Nanobody variants against a Bacillaceae DUF4176 domain-containing protein

The starting design was a 124-residue nanobody that sat with its long CDR3 loop along a strand of the target, a DUF4176 domain-containing protein from Bacillaceae. All structures and binding changes described here were predicted by computation, and none was measured.

Target sequence: MLPIGSIVLLHDGEQKLMITGRKPIVENIRKEEVYMDYIACTYPSGVLDEDVYFFNQEDIAEVVFTGYAAEEEAEIARFIKDWEELTPLKKGRINDELLVE

Starting design: QLQLVESGGGLVQAGGSLRLSCTASGRPGPMGWFRQGPGKEREFVASISRSGRSTYYADSVKGRFTISRDNAKNTLYLQMNSLKSEDTAVYYCAKHVVRRTEDPDNPWVARWVWGKGTRVTVSS

Backbone model:
């Protein structure tokens, strides 16, 4: 799992995205709550831009930059793993930023 | 404050066509149409990506309805052809909206938010 501040490109995507959060809960096209691996803003526009993206690890074509990761990142990664194992939510899937499942 | 204003609804004969429009405030993002028929729950109709390159349709409308957008005008469209009586509904323009919550376990929430709707009635 990539740390926040990582910069990525999605498959067939030209827009650089900066990861701002992990494991967001979002509504799919059926208005069902699902979770995703990442939420990101556009790089370099940043978080205050309404242009936000949701995607999973498998949607990443390239990691342009890996964010800062120290001991506190390792602690958060374990917490997120434990949360994912216990959650009743299904993992969402996208097609070109559309939450189809 | 997000604003979604639908227009273009009306009365039409079966087999006919209508074009719905929606003017949205804010920056472009994923958008779509939902509908609610008499005595039914609100259901998904169509969605379109921010760029307009990708679309997704409910099975009941594939081949008859076309979603599109004009990002310069911040406007979403739904072209409805070969209308059937079962297409009678209130049609809602919708946008996928992100907000921060106070829940430390789930600090980001995105959900579909929709407008007041426009009524489409298909007569037989």
């Amino acid at each position: 799992m990539l740390p926040i501040g990582s910069i990525v490109l999605l498959h067939d995507g030209e827009q650089k995205l900066m990861i701002t959060g992990r494991k967001p809960i979002v509504e799919n096209i059926r208005k069902e709550e699902v979770y995703m691996d990442y939420i990101a803003c556009t790089y370099p526009s940043g978080v205050l831009d309404e242009d936000v993206y949701f995607f999973n690890q498998e949607d990443i074509a390239e990691v342009v930059f890996t964010g800062y990761a120290a001991e506190e990142e390792a602690e958060i990664a374990r917490f997120i793993k434990d949360w994912e194992e216990l959650t009743p939510l299904k993992k969402g899937r996208i097609n070109d930023e559309l939450l189809v499942e | 404050q997000l604003q979604l204003v639908e227009s273009g609804g009306g009365l039409v004969q079966a087999g006919g066509s209508l074009r719905l429009s929606c003017t949205a405030s804010g920056r472009p993002g994923p958008m779509g149409w939902f509908r609610q028929g008499p005595g039914k729950e609100r259901e998904f109709v169509a969605s379109i990506s921010r760029s307009g390159r990708s679309t997704y349709y409910a099975d009941s409308v594939k081949g008859r309805f076309t979603i599109s957008r004009d990002n310069a005008k911040n406007t979403l469209y739904l072209q409805m052809n070969s209308l059937k009586s079962e297409d009678t509904a209130v049609y809602y323009c919708a946008k996928h909206v992100v907000r921060r919550t106070e829940d430390p376990d789930n600090p980001w929430v995105a959900r579909w938010v929709w407008g007041k709707g426009t009524r489409v009635t298909v007569s037989s």

Numbering is sequential along each chain and follows no antibody scheme. Binder residues Trp108, Ala110 and Trp112 made hydrogen bonds through their backbones to the target strand at Ile25 and Glu27, while the binder's Arg50, Arg53 and Lys95 formed salt bridges with acidic target loops. Each mutant was built on the running best, initially this design. Below, residues belong to the binder unless assigned to the target.

The first mutant was P30L+R111F. Pro30 had grazed target Glu97 and Leu98, and Arg111 had rested against target Glu27. The predicted binding outlook was strongly negative, and the starting design was kept. No reliable pose emerged, so contacts could not show which change was responsible.

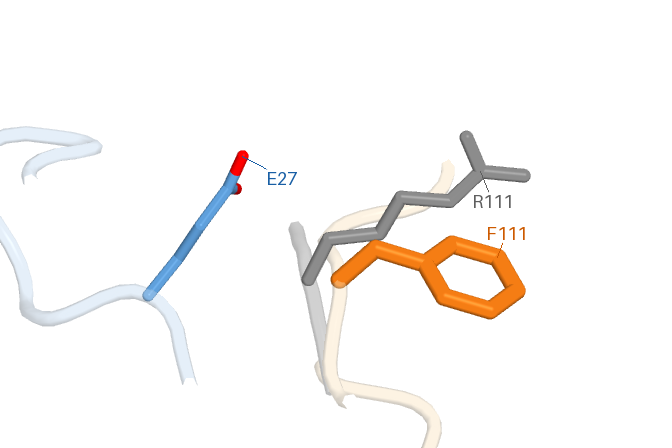
R111F beside target Glu27, with the old side chain in gray, the new one in orange and the target in blue. Throughout, dashed lines are the polar contacts of just the one model drawn; the text follows the consensus of the predictions, so the two can differ.

In H96Y+D105V+R111E, His96 had hydrogen-bonded to the target's Glu27 backbone and touched its Phe54, Asp105 had brushed target Phe79, and Arg111 had lain against target Glu27. Predicted affinity stood far above that of the start, making this the running best. Tyr96 and Glu111 both stayed on target Glu27, Val105 nestled against target Phe79, Ile80 and Trp83, and Asn106 gained a hydrogen bond to the target's Lys23 backbone. Replacing a carboxylate beside a hydrophobic helix face plausibly helped, although that change was not isolated.

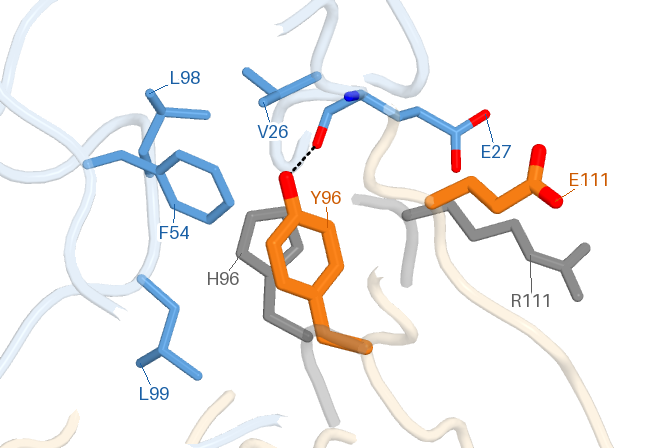
H96Y and R111E with target Val26, Glu27 and Phe54.

S49H+V98K+N106Q altered Ser49, now hydrogen-bonded to target Glu101, and Val98, which leaned on target Phe54. It also altered Asn106, which lay against target Ile25 and bonded to the target's Trp83 and Lys23 backbone. For predicted binding, the set was highly detrimental and was dropped. The binder could not be placed with confidence. A longer amide at 106 or a charge beside target Phe54 may have fitted poorly.

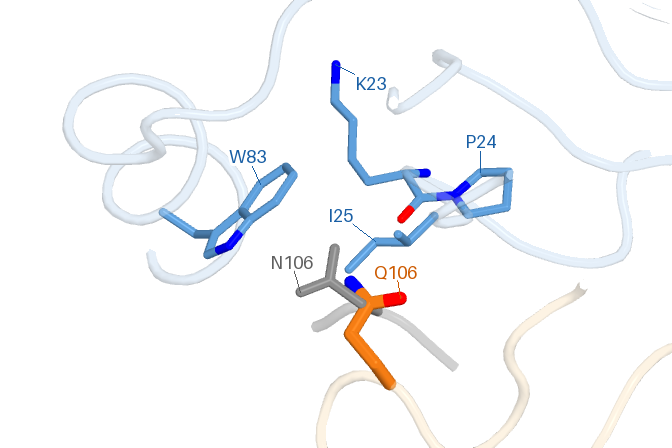
N106Q with target Lys23, Pro24, Ile25 and Trp83.

Before G29R+S54R+E111R, Gly29 and Ser54 had only skimmed target Glu50 and Val100, respectively, and Glu111 had touched target Glu27. Against the running best, the mutant was computed to be about equivalent and was not kept. Arg29 and Arg111 formed salt bridges with target Glu50 and Glu33, while Arg54 hardly reached the target's C-terminal tail. The new ion pairs perhaps just repaid the cost of shedding water.

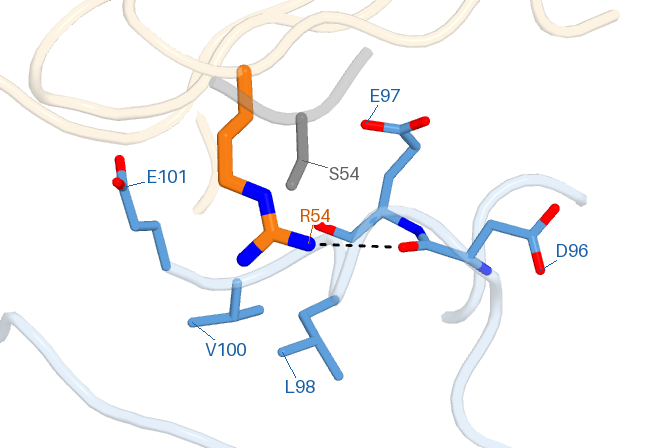
S54R with target Asp96, Leu98, Val100 and Glu101.

I48T+N106R replaced Ile48, which had no stable target contact, and Asn106, with its bonds to target Lys23 and Trp83. Engineered into the running best, the pair was predicted to loosen binding greatly and was discarded. It gave no dependable pose. Arginine was probably too long for the asparagine's site, though an effect of Thr48 on the nanobody fold could not be excluded.

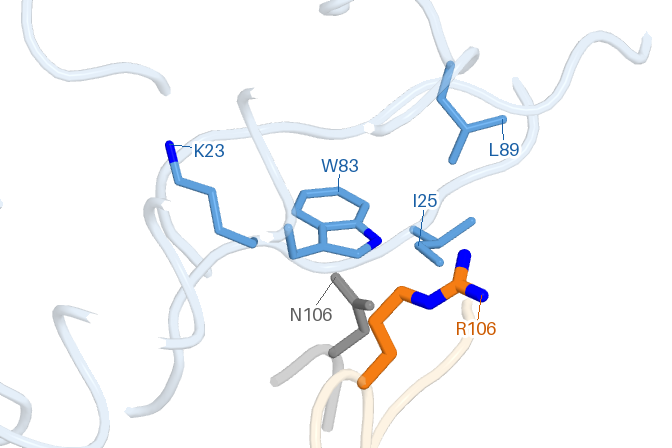
N106R with target Lys23, Ile25, Trp83 and Leu89.

In M31R+S51R+Y56H, Met31 had lacked a steady partner, Ser51 had hydrogen-bonded to target Glu101, and Tyr56 had grazed target Leu98 through Val100. In silico, affinity was roughly on par with the running best, which stayed. Arg31 brushed target Leu99, Arg51 kept a backbone bond to target Glu101, and His56 met target Ile29, Asn95 and Leu99. Arg27 also gained a salt bridge to target Glu50, but the added contacts brought no evident benefit.

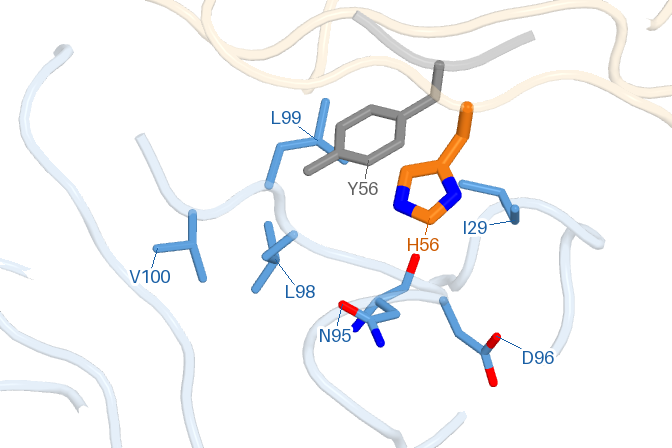
Y56H with target Ile29, Asn95 and Leu99.

N106I+A110I changed Asn106, the partner of target Lys23 and Trp83, and Ala110, which paired its backbone with target Ile25 and Glu27 and touched target Val26 and Phe54. The modelled binding outlook was sharply negative, and the mutant was set aside. In a different pose, Ile106 lacked the asparagine's hydrogen bonds and Ile110 no longer paired with target Ile25. Losing the amide, crowding the strand, or both may have displaced the loop.

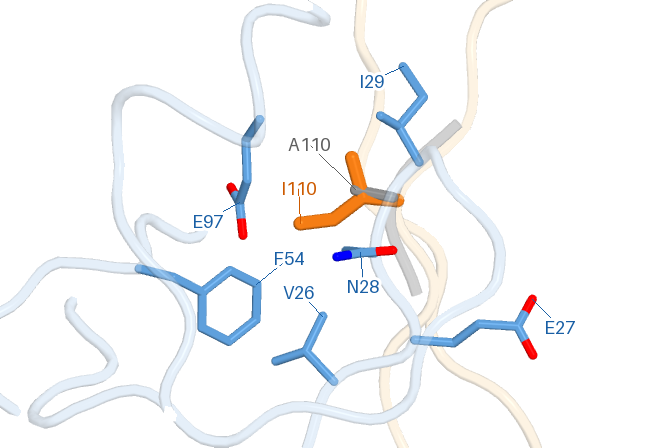
A110I with target Val26, Glu27, Phe54 and Glu97.

R27Y+Y56R+N106D involved Arg27, salt-bridged to target Asp49, Tyr56, lightly touching the target's tail, and Asn106, bonded to target Lys23 and Trp83. Expected affinity stood far below that of the running best, which was retained. No trustworthy pose was found. Aspartate matches asparagine in size but cannot donate a side-chain hydrogen bond to a backbone carbonyl, which may have mattered alongside the removal of Arg27.

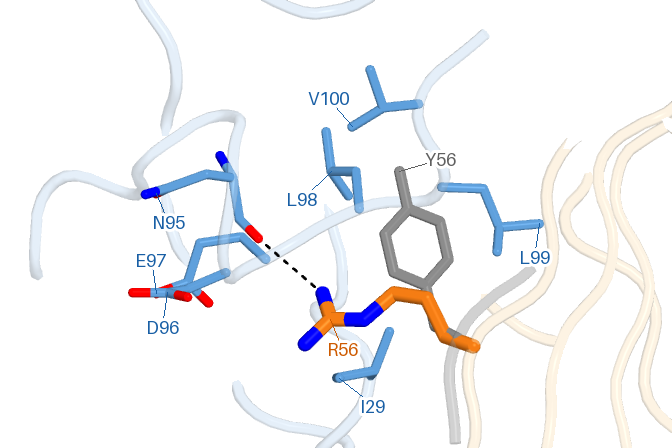
Y56R with target Ile29 and Asn95 through Val100.

In Y96Q+E102N, Tyr96 had lain against target Glu27 and bonded to its backbone, whereas Glu102 had no lasting contact. As far as predicted binding went, the pair was about neutral and was not carried forward. Gln96 only brushed the target and Asn102 stayed free, while Ser54 and Lys95 picked up contacts with target Glu97 and Glu50. Tyrosine therefore seemed dispensable at 96.

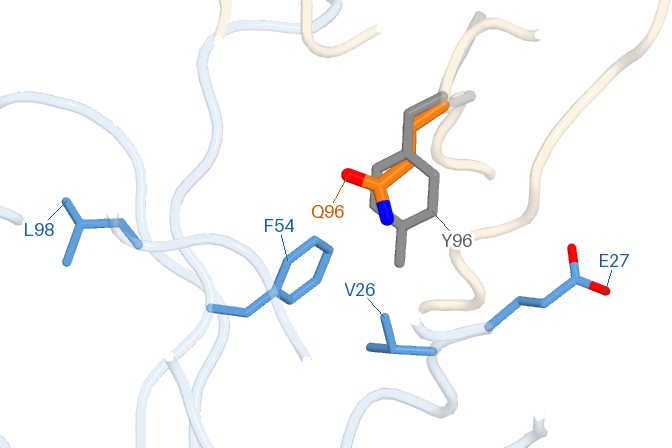
Y96Q with target Val26, Glu27, Phe54 and Leu98.

G29K+S49R+N106Y replaced Gly29, just within reach of target Glu50, Ser49, bonded to target Glu101, and Asn106, seated against target Ile25 and Trp83. Compared with the running best, it was computed to be far worse and was rejected. The model settled on no clear pose. A bulky ring at 106 or a long side chain at 49 could have obstructed docking.

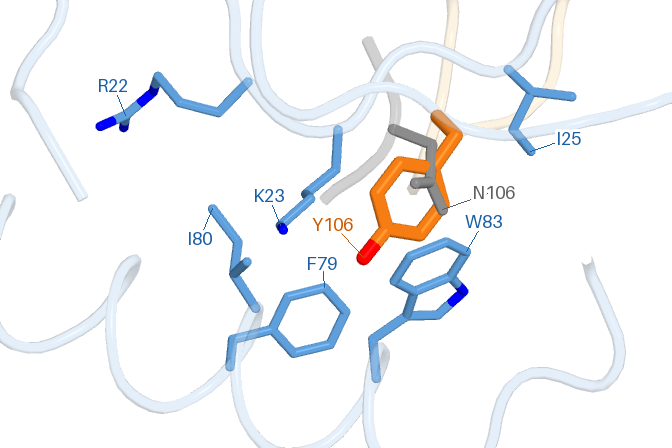
N106Y with target Lys23, Ile25, Phe79 and Trp83.

In Y56P+Y96H, Tyr56 had skimmed the target's tail and Tyr96 had bonded to the target's Glu27 backbone. Built into the running best, the changes were predicted to tighten binding, and both were adopted. Pro56 sat against target Ile29 and Leu99, and the restored His96 kept the backbone bond. Proline's compact nonpolar ring may have suited those aliphatic neighbours, but its share of the gain was not isolated.

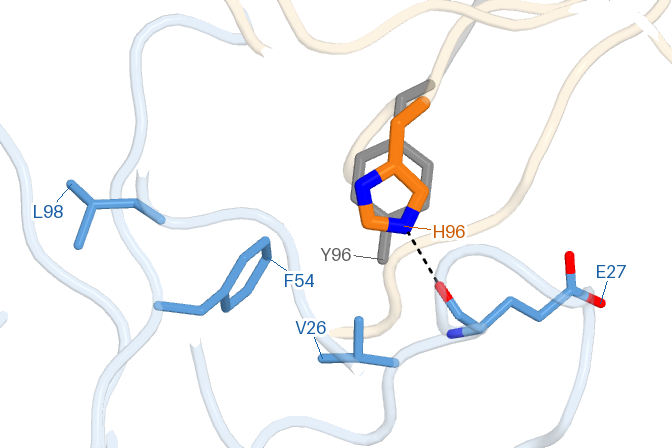
Y96H with target Val26, Glu27, Phe54 and Leu98.

V105W+A110W+W112R altered Val105 on the target helix, Ala110 on the target strand, and Trp112, which hydrogen-bonded to target Glu27 and Asn28 and touched target Ile29 and Lys31. Computed affinity declined steeply, leaving the running best unchanged. There was no credible pose. Two large indoles may have overfilled snug sites, while arginine removed an aromatic surface at 112.

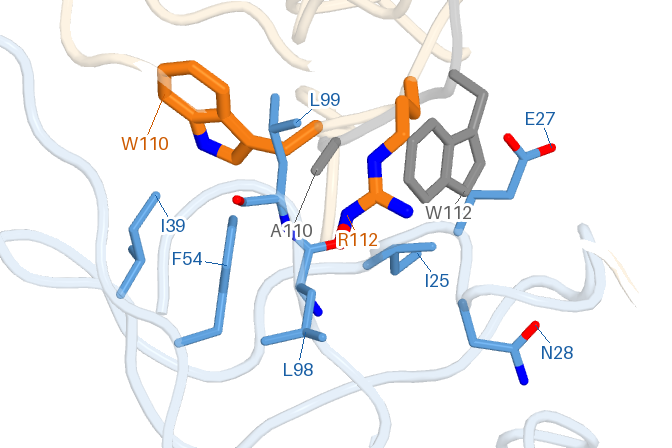
A110W and W112R with target Ile25, Glu27, Asn28 and Phe54.

Before S51H+E111F, Ser51 had hydrogen-bonded to target Glu97, and Glu111 had sat close to the like charge of target Glu27. The predicted binding outlook was positive, and this became the running best. His51 lay against target Glu101 and bonded to it through its backbone, Ser49 also bonded there, and Phe111 rested on target Glu27. Relief of charge repulsion may have contributed, although arginine at 111 had brought no gain in an earlier combination, so aromatic packing or the rearranged tail contacts could have mattered more.

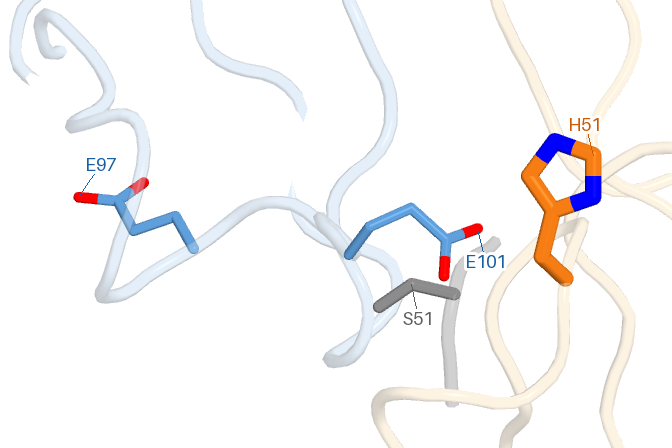
S51H with target Glu97 and Glu101.

In P30L+W112S, Pro30 had touched target Leu99, and Trp112 had bonded to target Glu27 and Asn28. Modelled affinity stood far below that of the running best, and neither change was kept. Leu30 still reached target Leu99, but Ser112 lost both hydrogen bonds, the pose shifted, and Arg50 lost its salt bridge to target Asp51. The missing indole was a likely cause, though P30L had also been in the first mutant.

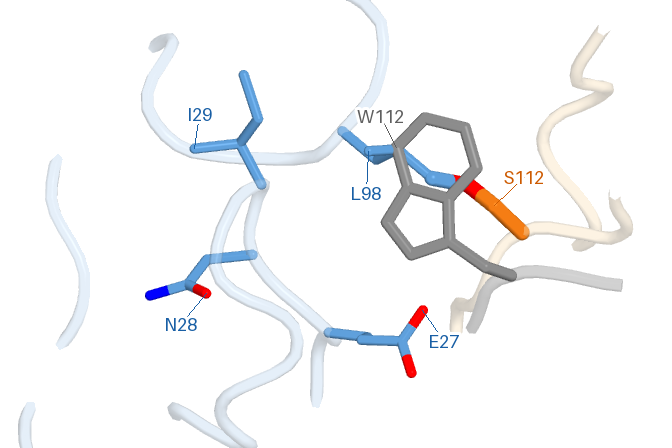
W112S with target Glu27, Asn28, Ile29 and Leu98.

R27L+R99F exchanged Arg27, which lay against target Asp49, and Arg99, which formed a salt bridge with target Glu50. For binding the target, the pair was predicted to be detrimental and was dropped. Leu27 touched target Leu48 and Asp49, but Phe99 found no steady partner. Removing two positive charges probably weakened attraction to this acidic loop.

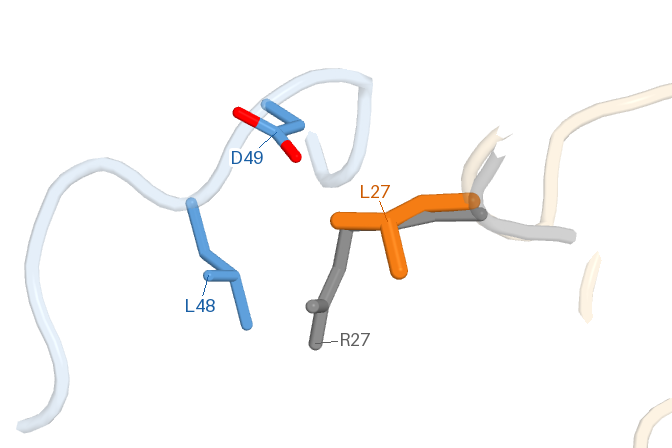
R27L with target Leu48 and Asp49.

In R50S+P56G, Arg50 had formed a salt bridge with target Asp51 and hydrogen bonds with target Glu50 and Glu101, and Pro56 had touched target Leu99. The prediction was about equivalent to the running best, which stayed. Ser50 kept only its backbone bond to target Glu101, and Gly56 made no stable contact. A new hydrogen bond from His51 to target Asp51 may have compensated.

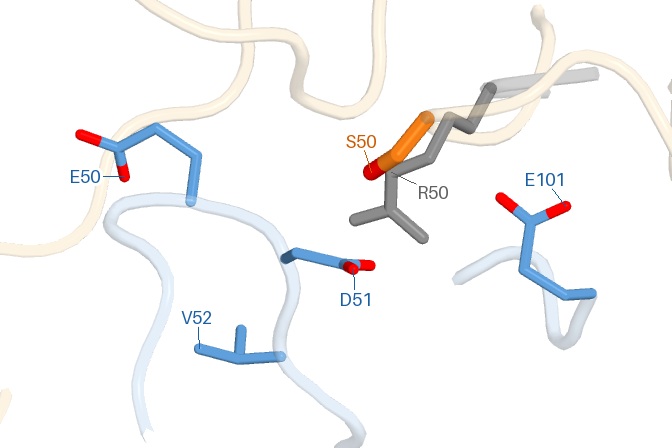
R50S with target Glu50, Asp51, Val52 and Glu101.

M31L+W112H changed Met31, which grazed target Leu99, and Trp112, the partner of target Glu27 and Asn28. Introduced into the running best, the pair was expected to loosen binding markedly and was discarded. Leu31 behaved much like methionine. His112 bonded to target Glu27 but not to its neighbour Asn28, and Ser49 and His51 lost their bonds to target Glu101. The smaller ring apparently could not stand in for the indole.

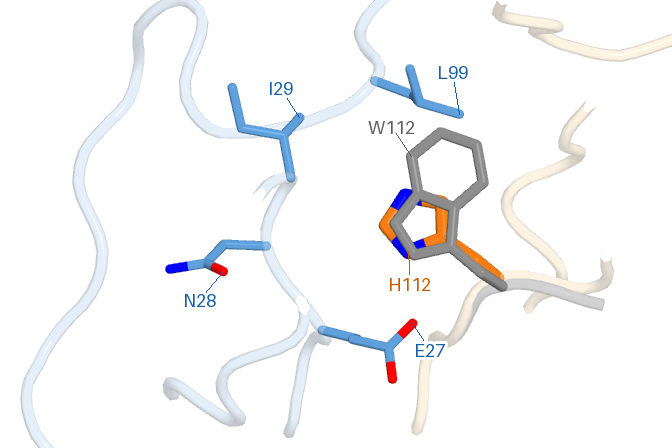
W112H with target Glu27, Asn28, Ile29 and Leu99.

In R50K+S54W+F111H, Arg50 had engaged target Glu50, Asp51 and Glu101, Ser54 had brushed the target's tail, and Phe111 had rested on target Glu27. In silico, affinity declined relative to the running best, which was retained. Lys50 kept the salt bridge to target Asp51, Trp54 met target Asn95 and Leu99, and His111 stayed on target Glu27. Target Glu50 lost its bonds to binder positions 50 and 99, a possible cause that could not be traced to one change.

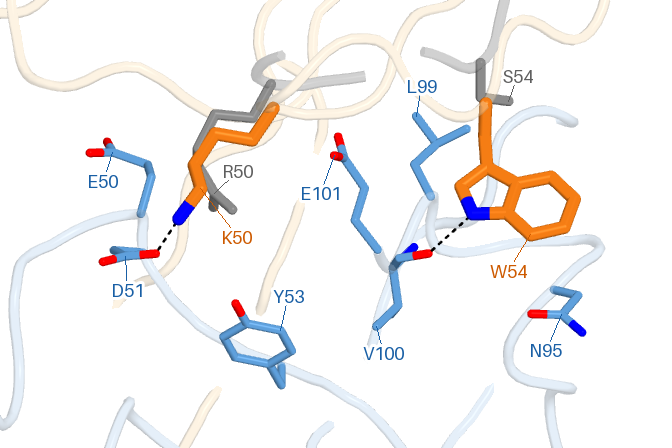
R50K and S54W with target Glu50, Asp51, Asn95, Leu99 and Glu101.

The best design overall was the one produced by S51H+E111F. It differed from the start by S51H+Y56P+D105V+R111F, had a confidently modelled interface, and was predicted to bind far better.

Final design: QLQLVESGGGLVQAGGSLRLSCTASGRPGPMGWFRQGPGKEREFVASISRHGRSTPYADSVKGRFTISRDNAKNTLYLQMNSLKSEDTAVYYCAKHVVRRTEDPVNPWVAFWVWGKGTRVTVSS

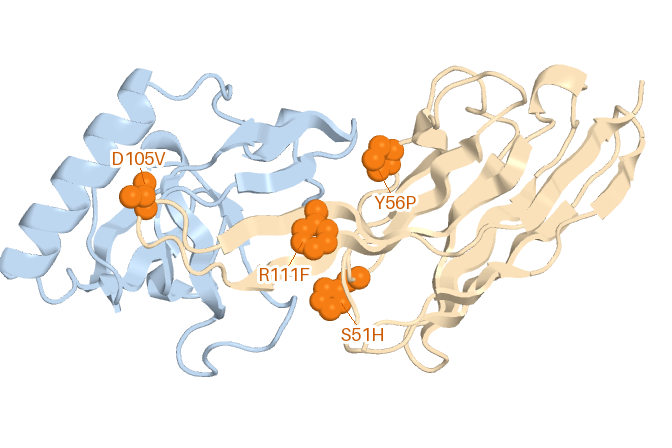
The whole final complex, with the target in pale blue, the binder in pale orange and side chains differing from the start as orange spheres.

The predictions favored a binder whose CDR3 paired with the target strand at Ile25 to Glu27, using the backbones of Trp108 and a small Ala110. On one side, they favored a modest hydrophobic residue, Val105, against target Phe79, Ile80 and Trp83, with the short amide of Asn106 bonding to target Lys23 and Trp83. On the other, they favored Phe111 on target Glu27 and Trp112 reaching the target's Asn28 backbone. The preferred design also held a positive Arg99 by target Glu50 and made hydrogen bonds from positions 49 to 51 to target Glu101. Positions 50, 51, 56 and 96 accepted varied side chains, and extra arginines around the edge brought no clear predicted gain.

The predictions argued against replacing Asn106 or Trp112, enlarging Ala110 or Ser49, introducing Leu30, and stripping positive charge from beside the target's acidic loop. Because every mutant combined changes, these preferences remained inferences, best supported at Asn106 and Trp112, where each of several different replacements accompanied a large predicted loss.